Editing a minibinder against a Nocardiopsis ElaB/YqjD/DUF883 protein

The target is a membrane-anchored ribosome-binding protein of the ElaB/YqjD/DUF883 family from Nocardiopsis, or possibly one domain of it. The site is a mostly helical surface, with aromatic and aliphatic side chains interspersed with a few polar ones.

Target sequence: MLVLALGGAGASVWLYLGKASAEEELAASESDAEGLREQLGITEDEQAAQEKEAEEAYEAADLPGLLNEVETLSDDLESSMKDFADASTKDGASVEQIETLFTDMYDCMGAREEYNMSAAEHAALLSSDLPEYLSESEYPCGRDFWGV

Starting minibinder, 87 residues: GLSFEELKTLALEIIIKYRYDPLKMLEAVVDFVREHQDQSQIVKDVFKEIYEEAEKAGKSPPVLFLLQTLKEYVALLAEKFAAENNN

Predicted complex (target, then binder):
Amino acid sequence: MLVLALGGAGASVWLYLGKASAEEELAASESDAEGLREQLGITEDEQAAQEKEAEEAYEAADLPGLLNEVETLSDDLESSMKDFADASTKDGASVEQIETLFTDMYDCMGAREEYNMSAAEHAALLSSDLPEYLSESEYPCGRDFWGV
Amino acid sequence: GLSFEELKTLALEIIIKYRYDPLKMLEAVVDFVREHQDQSQIVKDVFKEIYEEAEKAGKSPPVLFLLQTLKEYVALLAEKFAAENNN
């Protein structure tokens, strides 16, 4: 039997008197005790429903899939940047290569932002195996052109 | 027409304004080149100077890559729009 008696005899007397006072209030209002028990059950049911909804929303967000999309778009961008660099040193890049490059930058940046917003939204449930935030230093998406 | 320095200021404003939106940056560059078709060589020279100044200032490789890309894009657009007007 675990007894939580911290602070010796004085604390035990205070806990007993406080408990007896609360029981007298409950006993003095017999219907209040029943009503409090029902409200606690309703609150626990509401919390369980909210937790289930949060878990369902977290699973639907598919954060591992969003992370994979960021990785894929980062790879696509690297390929587009290499294709532009190669073409630029030879016959010059085409309009299509340049437009693809900027589209890949846009898509990469958008995917990174979507992950970050979703991870922040679901932070309480976020798996410890998933990053809480994708930084610009790890996923620059071509955005380092501010040249400080 | 606008002066070289006025066109350079406008070009830099586009780059800075749309720094977080590559597609809007491209759209603004297309509109800029189209709007100033009568000064297309000056516009090409403006973007060449923006790149060269960034290179001399020792800007990072990603900045130089973007500016090189825009310089090439502007030159291609100027030729495309000139061809459209001759048809």

All structures and binding outcomes here are predictions, with no experimental measurement behind them.

At the start, binder helix 2 lies against the target stretch from Glu99 to Met109. Binder helix 4 reaches from target Phe84 and Val95 across Phe102 to Phe145 and Trp146. Edits always refer to binder positions, and each variant is made from the current lead, the best design so far.

The first variant is L23R. Leu23, in binder helix 2, rests against target Thr103 and Tyr106. The edit is predicted to weaken binding greatly, so the starting design remains the current lead. No reliable bound arrangement emerges. A long, charged side chain probably makes a poor substitute for leucine's compact nonpolar surface beside the tyrosine ring.

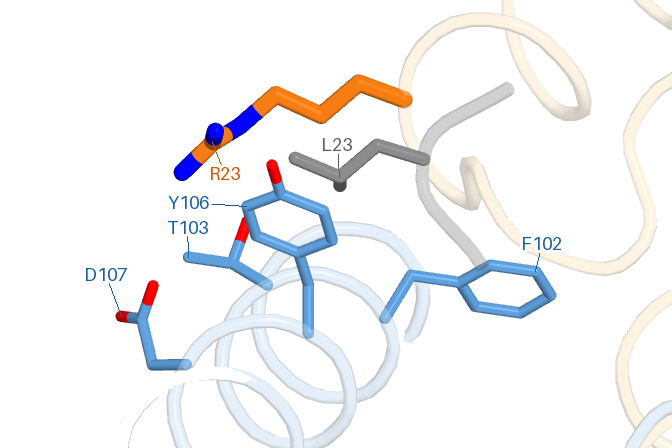
L23R with target Phe102, Thr103, Tyr106 and Asp107, showing the old side chain in gray, the new one in orange and the target's residues in blue. These views use one predicted model apiece and draw its polar contacts as dashes; only those that persist from model to model count as bonds in the text.

I16A shortens a helix 1 isoleucine that has no consistent contact with the target. This variant ranks better and becomes the current lead. Ala16 makes no lasting contact either, so the contacts do not explain the gain. An indirect effect on how the binder's helices settle is possible.

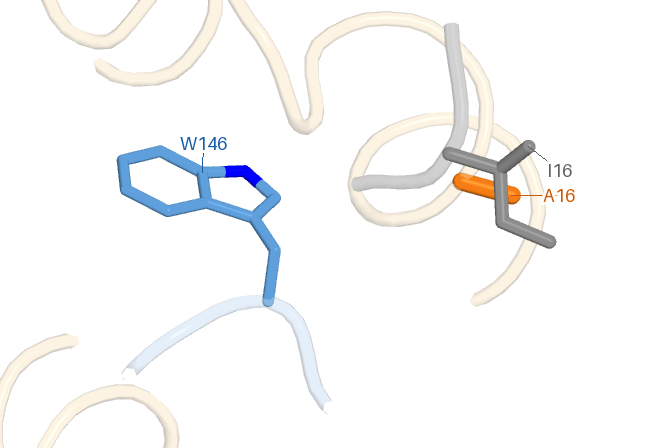
I16A, shown with target Trp146.

P22V/F65I changes both contact helices. Binder Pro22 sits among target Phe102, Met105, Tyr106, Met109 and Trp146, while binder Phe65 meets target Met81, Phe84 and Leu101. Computed binding goes down sharply, and the pair is dropped. The binder can no longer be placed with confidence. Valine and isoleucine are both hydrophobic, which suggests that shape matters at one or both positions, but their effects cannot be separated.

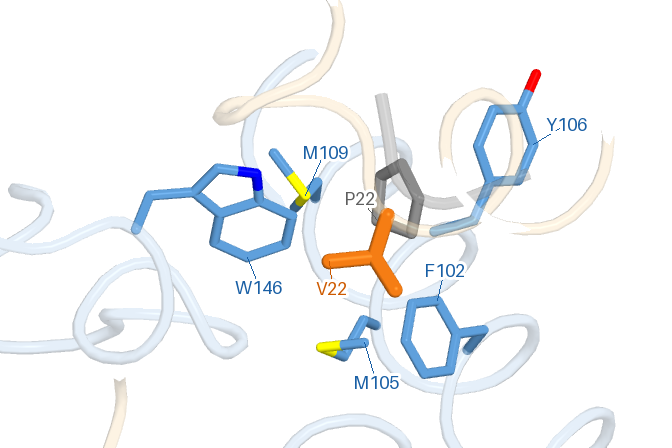
P22V laid onto the earlier design's pose, with target Phe102, Met105, Tyr106, Met109 and Trp146.

R19V replaces a loop arginine that lies against target Trp146 and also has a backbone hydrogen bond to it. The variant is far inferior by the score, and Arg19 stays. Val19 touches target Trp146 and Val148, but the hydrogen bond is absent. Valine branches close to the backbone and may favor a less suitable loop conformation.

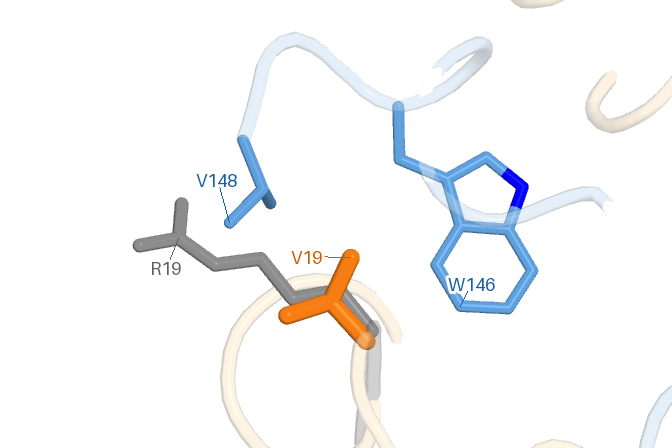
R19V beside target Trp146 and Val148.

P62R/V63F alters neighbors near the start of helix 4. Binder Pro62 contacts target Asp144, and binder Val63 only grazes target Asp144 and Phe145. Together the edits are predicted to strengthen binding, and both enter the current lead. Arg62 now lies against target Phe145, while Phe63 reaches target Trp146, Gly147 and Val148. The larger side chains plausibly cover this aromatic patch more fully, although this variant cannot assign the credit to either.

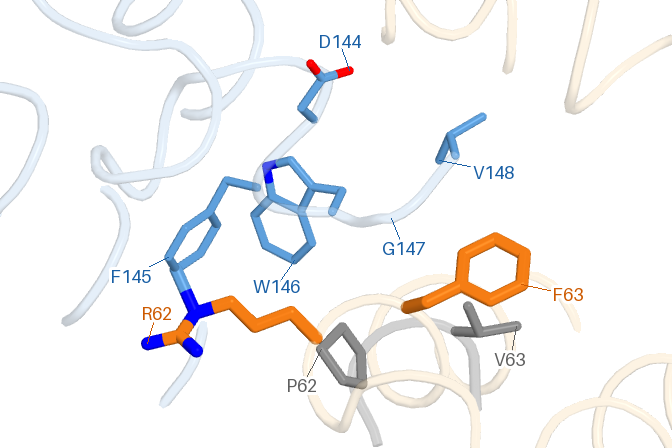
P62R/V63F with the target segment from Asp144 to Val148.

Y51F removes the hydroxyl from a helix 3 tyrosine with no persistent target contact. Computed binding goes up, and the edit is carried forward. Phe51 also stays off the interface, but contacts shift elsewhere. Binder Arg62 trades target Phe145 for Pro140, and binder Phe65 picks up Phe145. Binder Tyr20 and Phe63 lose target Arg143 and Val148, respectively. The benefit is presumably indirect, perhaps through packing within the binder.

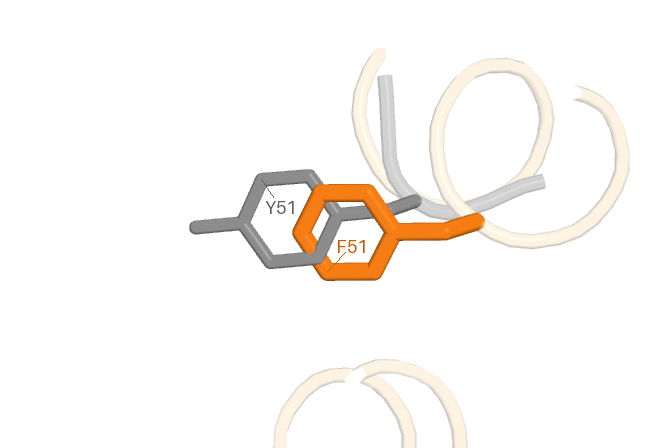
Y51F, with no target residue near enough to be drawn.

L26E/Y73I edits two residues that meet target Glu99. Leu26, in binder helix 2, also touches target Phe102. Tyr73, in binder helix 4, also touches target Ile98 and forms a hydrogen bond to Glu99. The variant ranks far worse and is set aside, with no dependable placement on the target. A new carboxylate beside Glu99 could be repelled, and isoleucine cannot supply the tyrosine's hydrogen bond. Either change could be responsible.

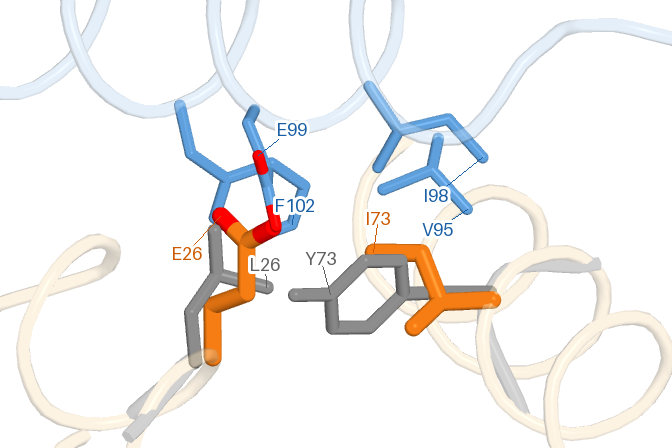
L26E/Y73I laid onto the earlier design's pose, with target Val95, Ile98, Glu99 and Phe102.

L66R/Y73L falls entirely within helix 4, where Leu66 rests on target Phe102 and Tyr73 engages target Ile98 and Glu99. The pair is predicted to diminish binding severely and is not kept. The modelled complex is too uncertain to give contacts. Burying a charge against Phe102 is a likely cost, as is losing the bond to Glu99, but their shares are unknown.

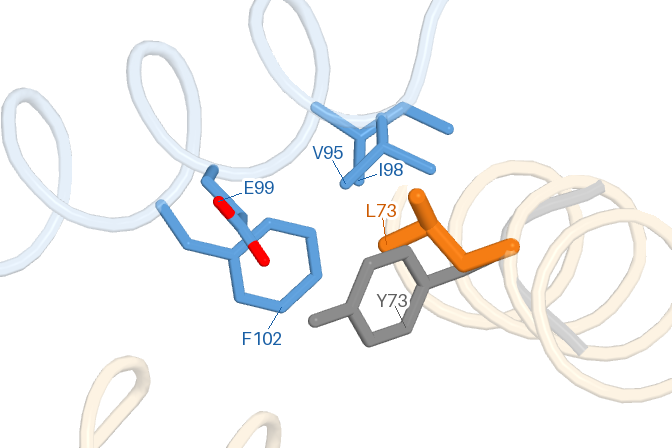
Y73L superimposed on the earlier design's pose, with target Val95, Ile98, Glu99 and Phe102.

L26Q puts an amide where leucine contacts target Glu99 and Phe102. It is inferior by the score, leaving the current lead unchanged. Gln26 keeps both partners. Elsewhere, binder Arg19 and Pro22 gain contacts with target Trp146, while the losses include binder Leu23 against target Thr103. A polar group probably suits the Phe102 ring less well than leucine's hydrocarbon does.

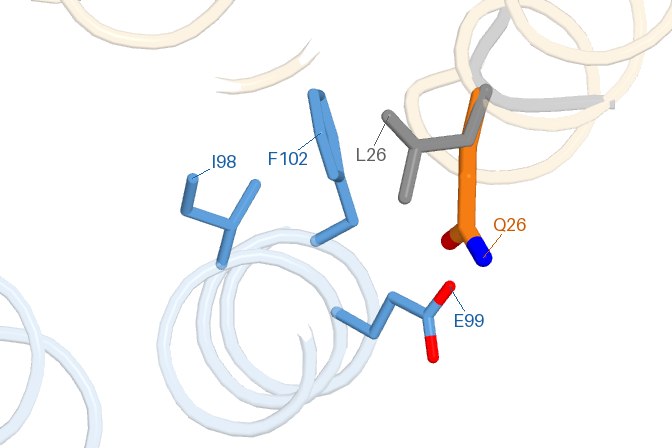
L26Q near target Ile98, Glu99 and Phe102.

Y18F takes the hydroxyl off a helix 1 tyrosine that has no regular partner on the target. Computed binding goes down, so Tyr18 is retained. Phe18 has no such partner either, though binder Phe65 loses target Phe145 and Trp146 as binder Arg62 and Phe63 rearrange on that patch. No direct contact accounts for the result.

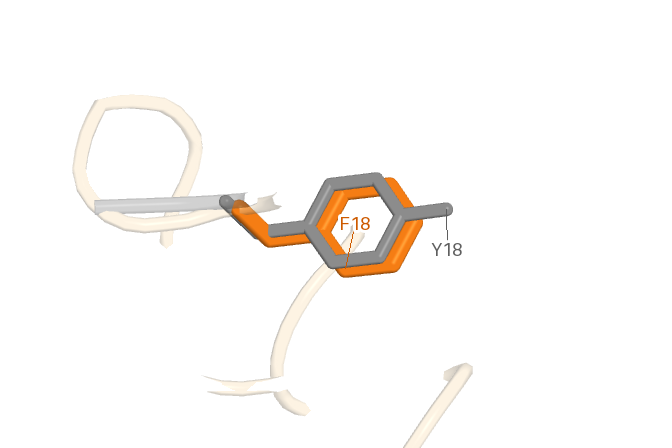
Y18F, with no target residue within drawing range.

L23R/E72T changes the leucine against target Thr103 and Tyr106, along with a helix 4 glutamate that touches target Phe84 and hydrogen bonds to target Ser88. The variant ranks far worse and is discarded. Arg23 retains only Tyr106, and Thr72 meets target Phe84 and Ile98 without the bond to Ser88. L23R alone carries a large penalty in the starting design, so it may explain much of this one, and the effect of E72T remains unresolved.

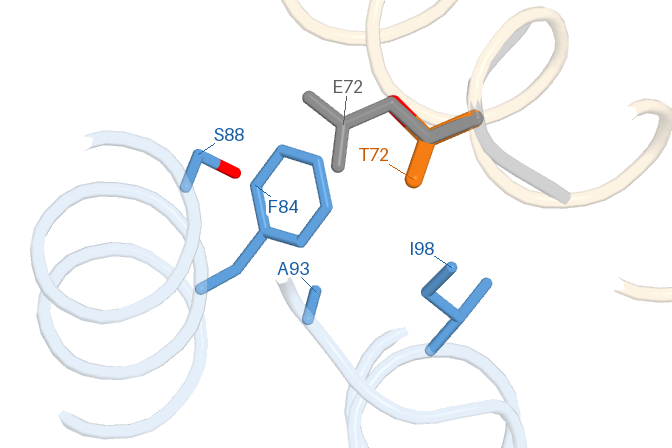
E72T with target Phe84, Ser88, Ala93 and Ile98.

Y73F keeps the ring that lies against target Ile98 and Glu99 and removes the hydroxyl that bonds to Glu99. This edit is predicted to weaken binding greatly, and Tyr73 stays. No trustworthy pose is found. Because only the hydroxyl differs, its hydrogen bond is probably an important anchor. Losing it could also be enough to explain the two earlier paired variants that replace Tyr73.

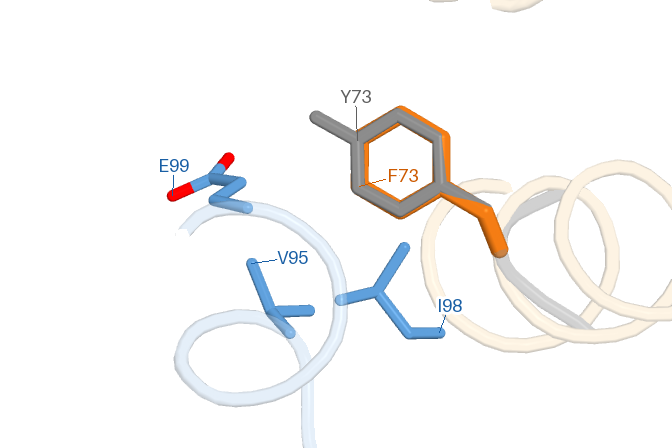
Y73F laid onto the earlier design's pose, with target Val95, Ile98 and Glu99.

R19I edits the loop arginine, which in the current lead only brushes target Met109. The variant ranks worse and is not adopted. Ile19 makes glancing contact with target Trp146, while binder Arg62 loses target Pro140 and binder Phe65 loses target Phe145. Like valine, isoleucine branches at its first side-chain carbon. With so little direct contact at stake, an effect on loop shape is a reasonable guess for both.

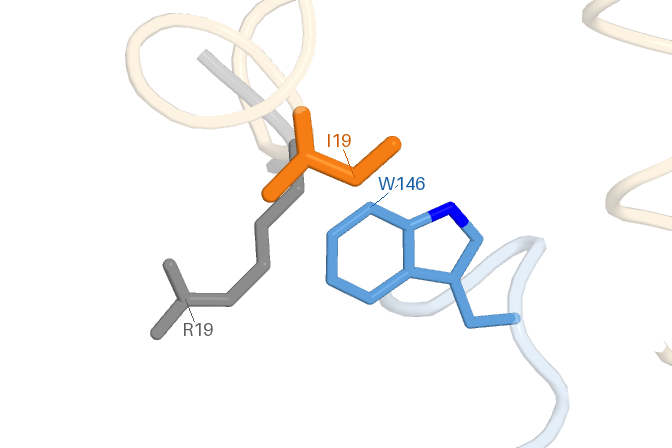
R19I next to target Trp146.

L26M offers a flexible, unbranched hydrophobic side chain in place of the leucine against target Glu99 and Phe102. It is predicted to diminish binding, and Leu26 remains. Met26 has the same partners, so the contacts alone give no explanation. Taken with L26Q, the result suggests that leucine's shape matters as well as its nonpolar character.

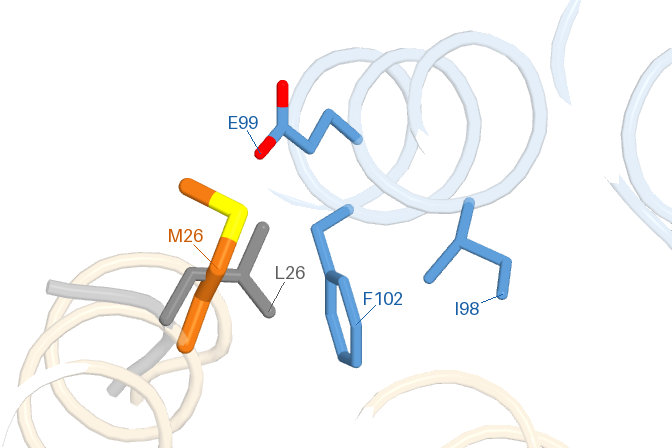
L26M with target Ile98, Glu99 and Phe102.

R62P restores the starting proline at a position where arginine now contacts target Pro140 and Trp146. Computed binding goes down steeply, and the current lead keeps Arg62. Pro62 touches target Phe145 instead, and binder Phe65 loses target Phe145 and Trp146. With binder Phe63 still present, this variant isolates a contribution from Arg62. Its long chain and flat guanidinium group probably reach ring surfaces that proline cannot.

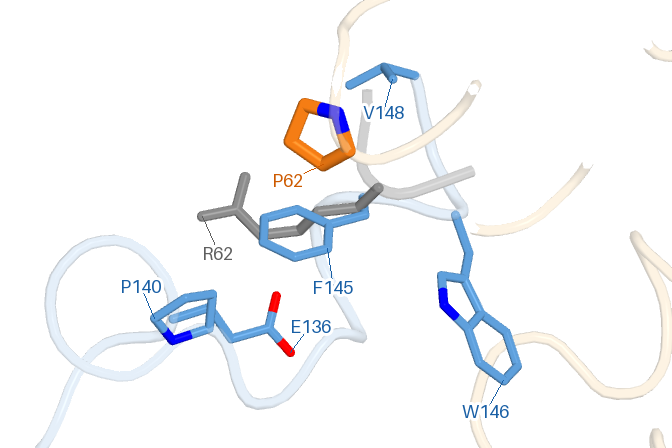
R62P among target Glu136, Pro140, Phe145, Trp146 and Val148.

L26Y/L66Y places aromatic rings at two leucine positions that contact target Phe102, with Leu26 also meeting target Glu99. The pair is far inferior by the score and is dropped. Tyr26 keeps Phe102 but loses Glu99, and Tyr66 leaves Phe102 for target Met105 and Trp146. Binder Arg62 also loses both its previous partners. The added bulk may crowd the center of the interface, though neither edit is tested alone.

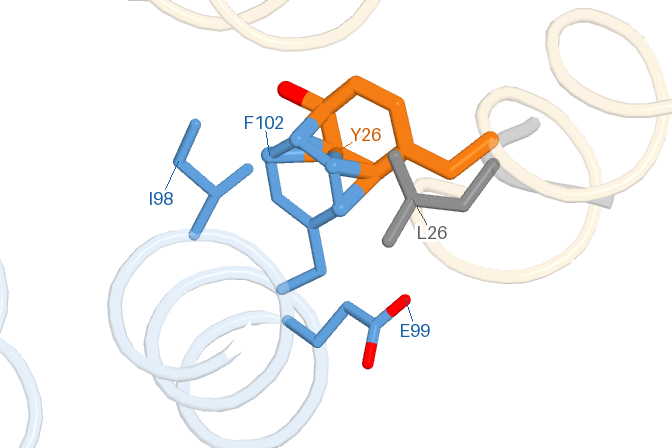
L26Y beside target Ile98, Glu99 and Phe102.

L23I swaps the leucine against target Thr103 and Tyr106 for its isomer. The edit is predicted to weaken binding and is not carried forward. Ile23 holds both partners. Binder Ile15 and Arg19 gain target Trp146, but binder Arg62 loses target Pro140 and Trp146, and binder Phe65 loses target Phe145. Moving the branch toward the backbone may change how the whole binder sits.

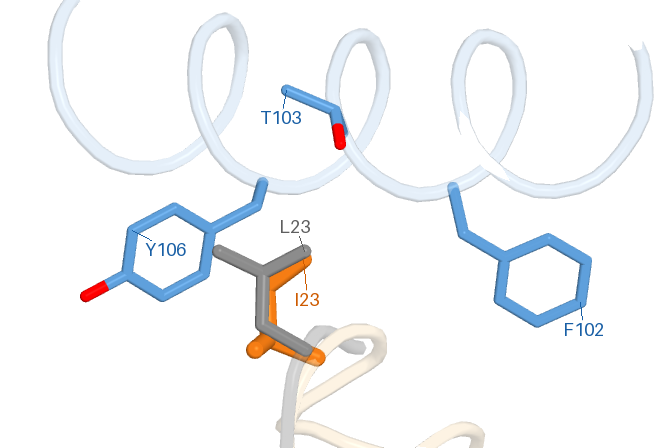
L23I with target Phe102, Thr103 and Tyr106.

L23Y introduces a phenol ring at the same contact with target Thr103 and Tyr106. It ranks far worse, so Leu23 stays. Tyr23 touches only Tyr106, which neighboring binder Pro22 now loses, and binder Arg62 slips off target Pro140 and Trp146. Alongside the arginine and isoleucine results, this points to a space that fits leucine closely and tolerates larger side chains poorly.

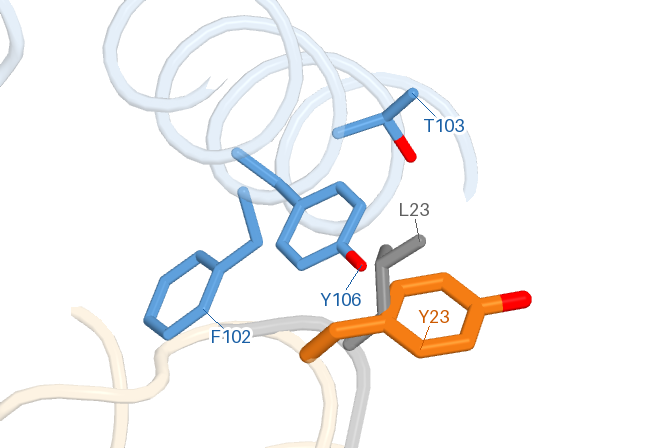
L23Y near target Phe102, Thr103 and Tyr106.

L26I/Y73F shifts the branch of the leucine against target Glu99 and Phe102, and removes the tyrosine hydroxyl bonded to Glu99. Computed binding goes down by a wide margin, and the current lead stands. The binder has no convincing position on the target. Y73F does the same by itself, so little can be concluded about isoleucine at position 26.

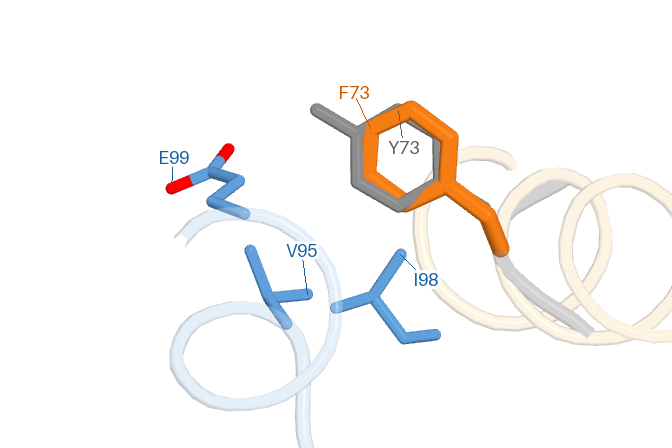
Y73F superimposed on the earlier design's pose, with target Val95, Ile98 and Glu99.

The best design overall is I16A/Y51F/P62R/V63F. It ranks far better than the starting design, and its interface is predicted with confidence.

Final sequence: GLSFEELKTLALEIIAKYRYDPLKMLEAVVDFVREHQDQSQIVKDVFKEIFEEAEKAGKSPRFLFLLQTLKEYVALLAEKFAAENNN

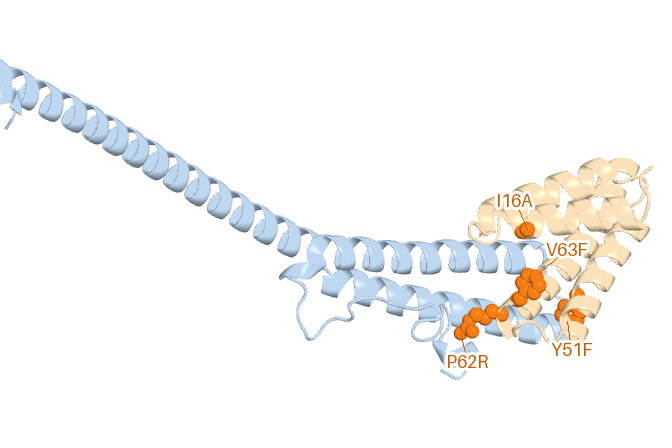
The whole final complex, with the target in pale blue, the binder in pale orange and the side chains that differ from the start as orange spheres.

The predictions favor a closely fitted hydrophobic center around target Phe102, which binder Pro22, Leu26, Leu66, Thr69 and Leu70 all touch. Binder Leu23 extends this surface to target Thr103 and Tyr106, and binder Phe65 spans target Met81, Phe84, Leu101, Phe145 and Trp146. Leucine is preferred at positions 23 and 26 over every single replacement tried, including similar hydrophobic ones. Keeping Pro22, Phe65 and Leu66 also looks prudent, although that evidence comes only from paired edits.

Around this center, the predictions favor tyrosine at binder position 73 to hydrogen bond with target Glu99, and arginine at 62 to reach target Pro140 and Trp146. Binder Glu72 bonds to target Ser88, but its separate value is untested, as is that of binder Phe63. Away from steady contact, Ala16, Tyr18 and Phe51 are the favored binder residues, for reasons that remain unclear. The changes to avoid are removing the Tyr73 hydroxyl, returning proline to 62, putting valine or isoleucine at loop position 19, and introducing charge, polarity or extra bulk in place of the central leucines.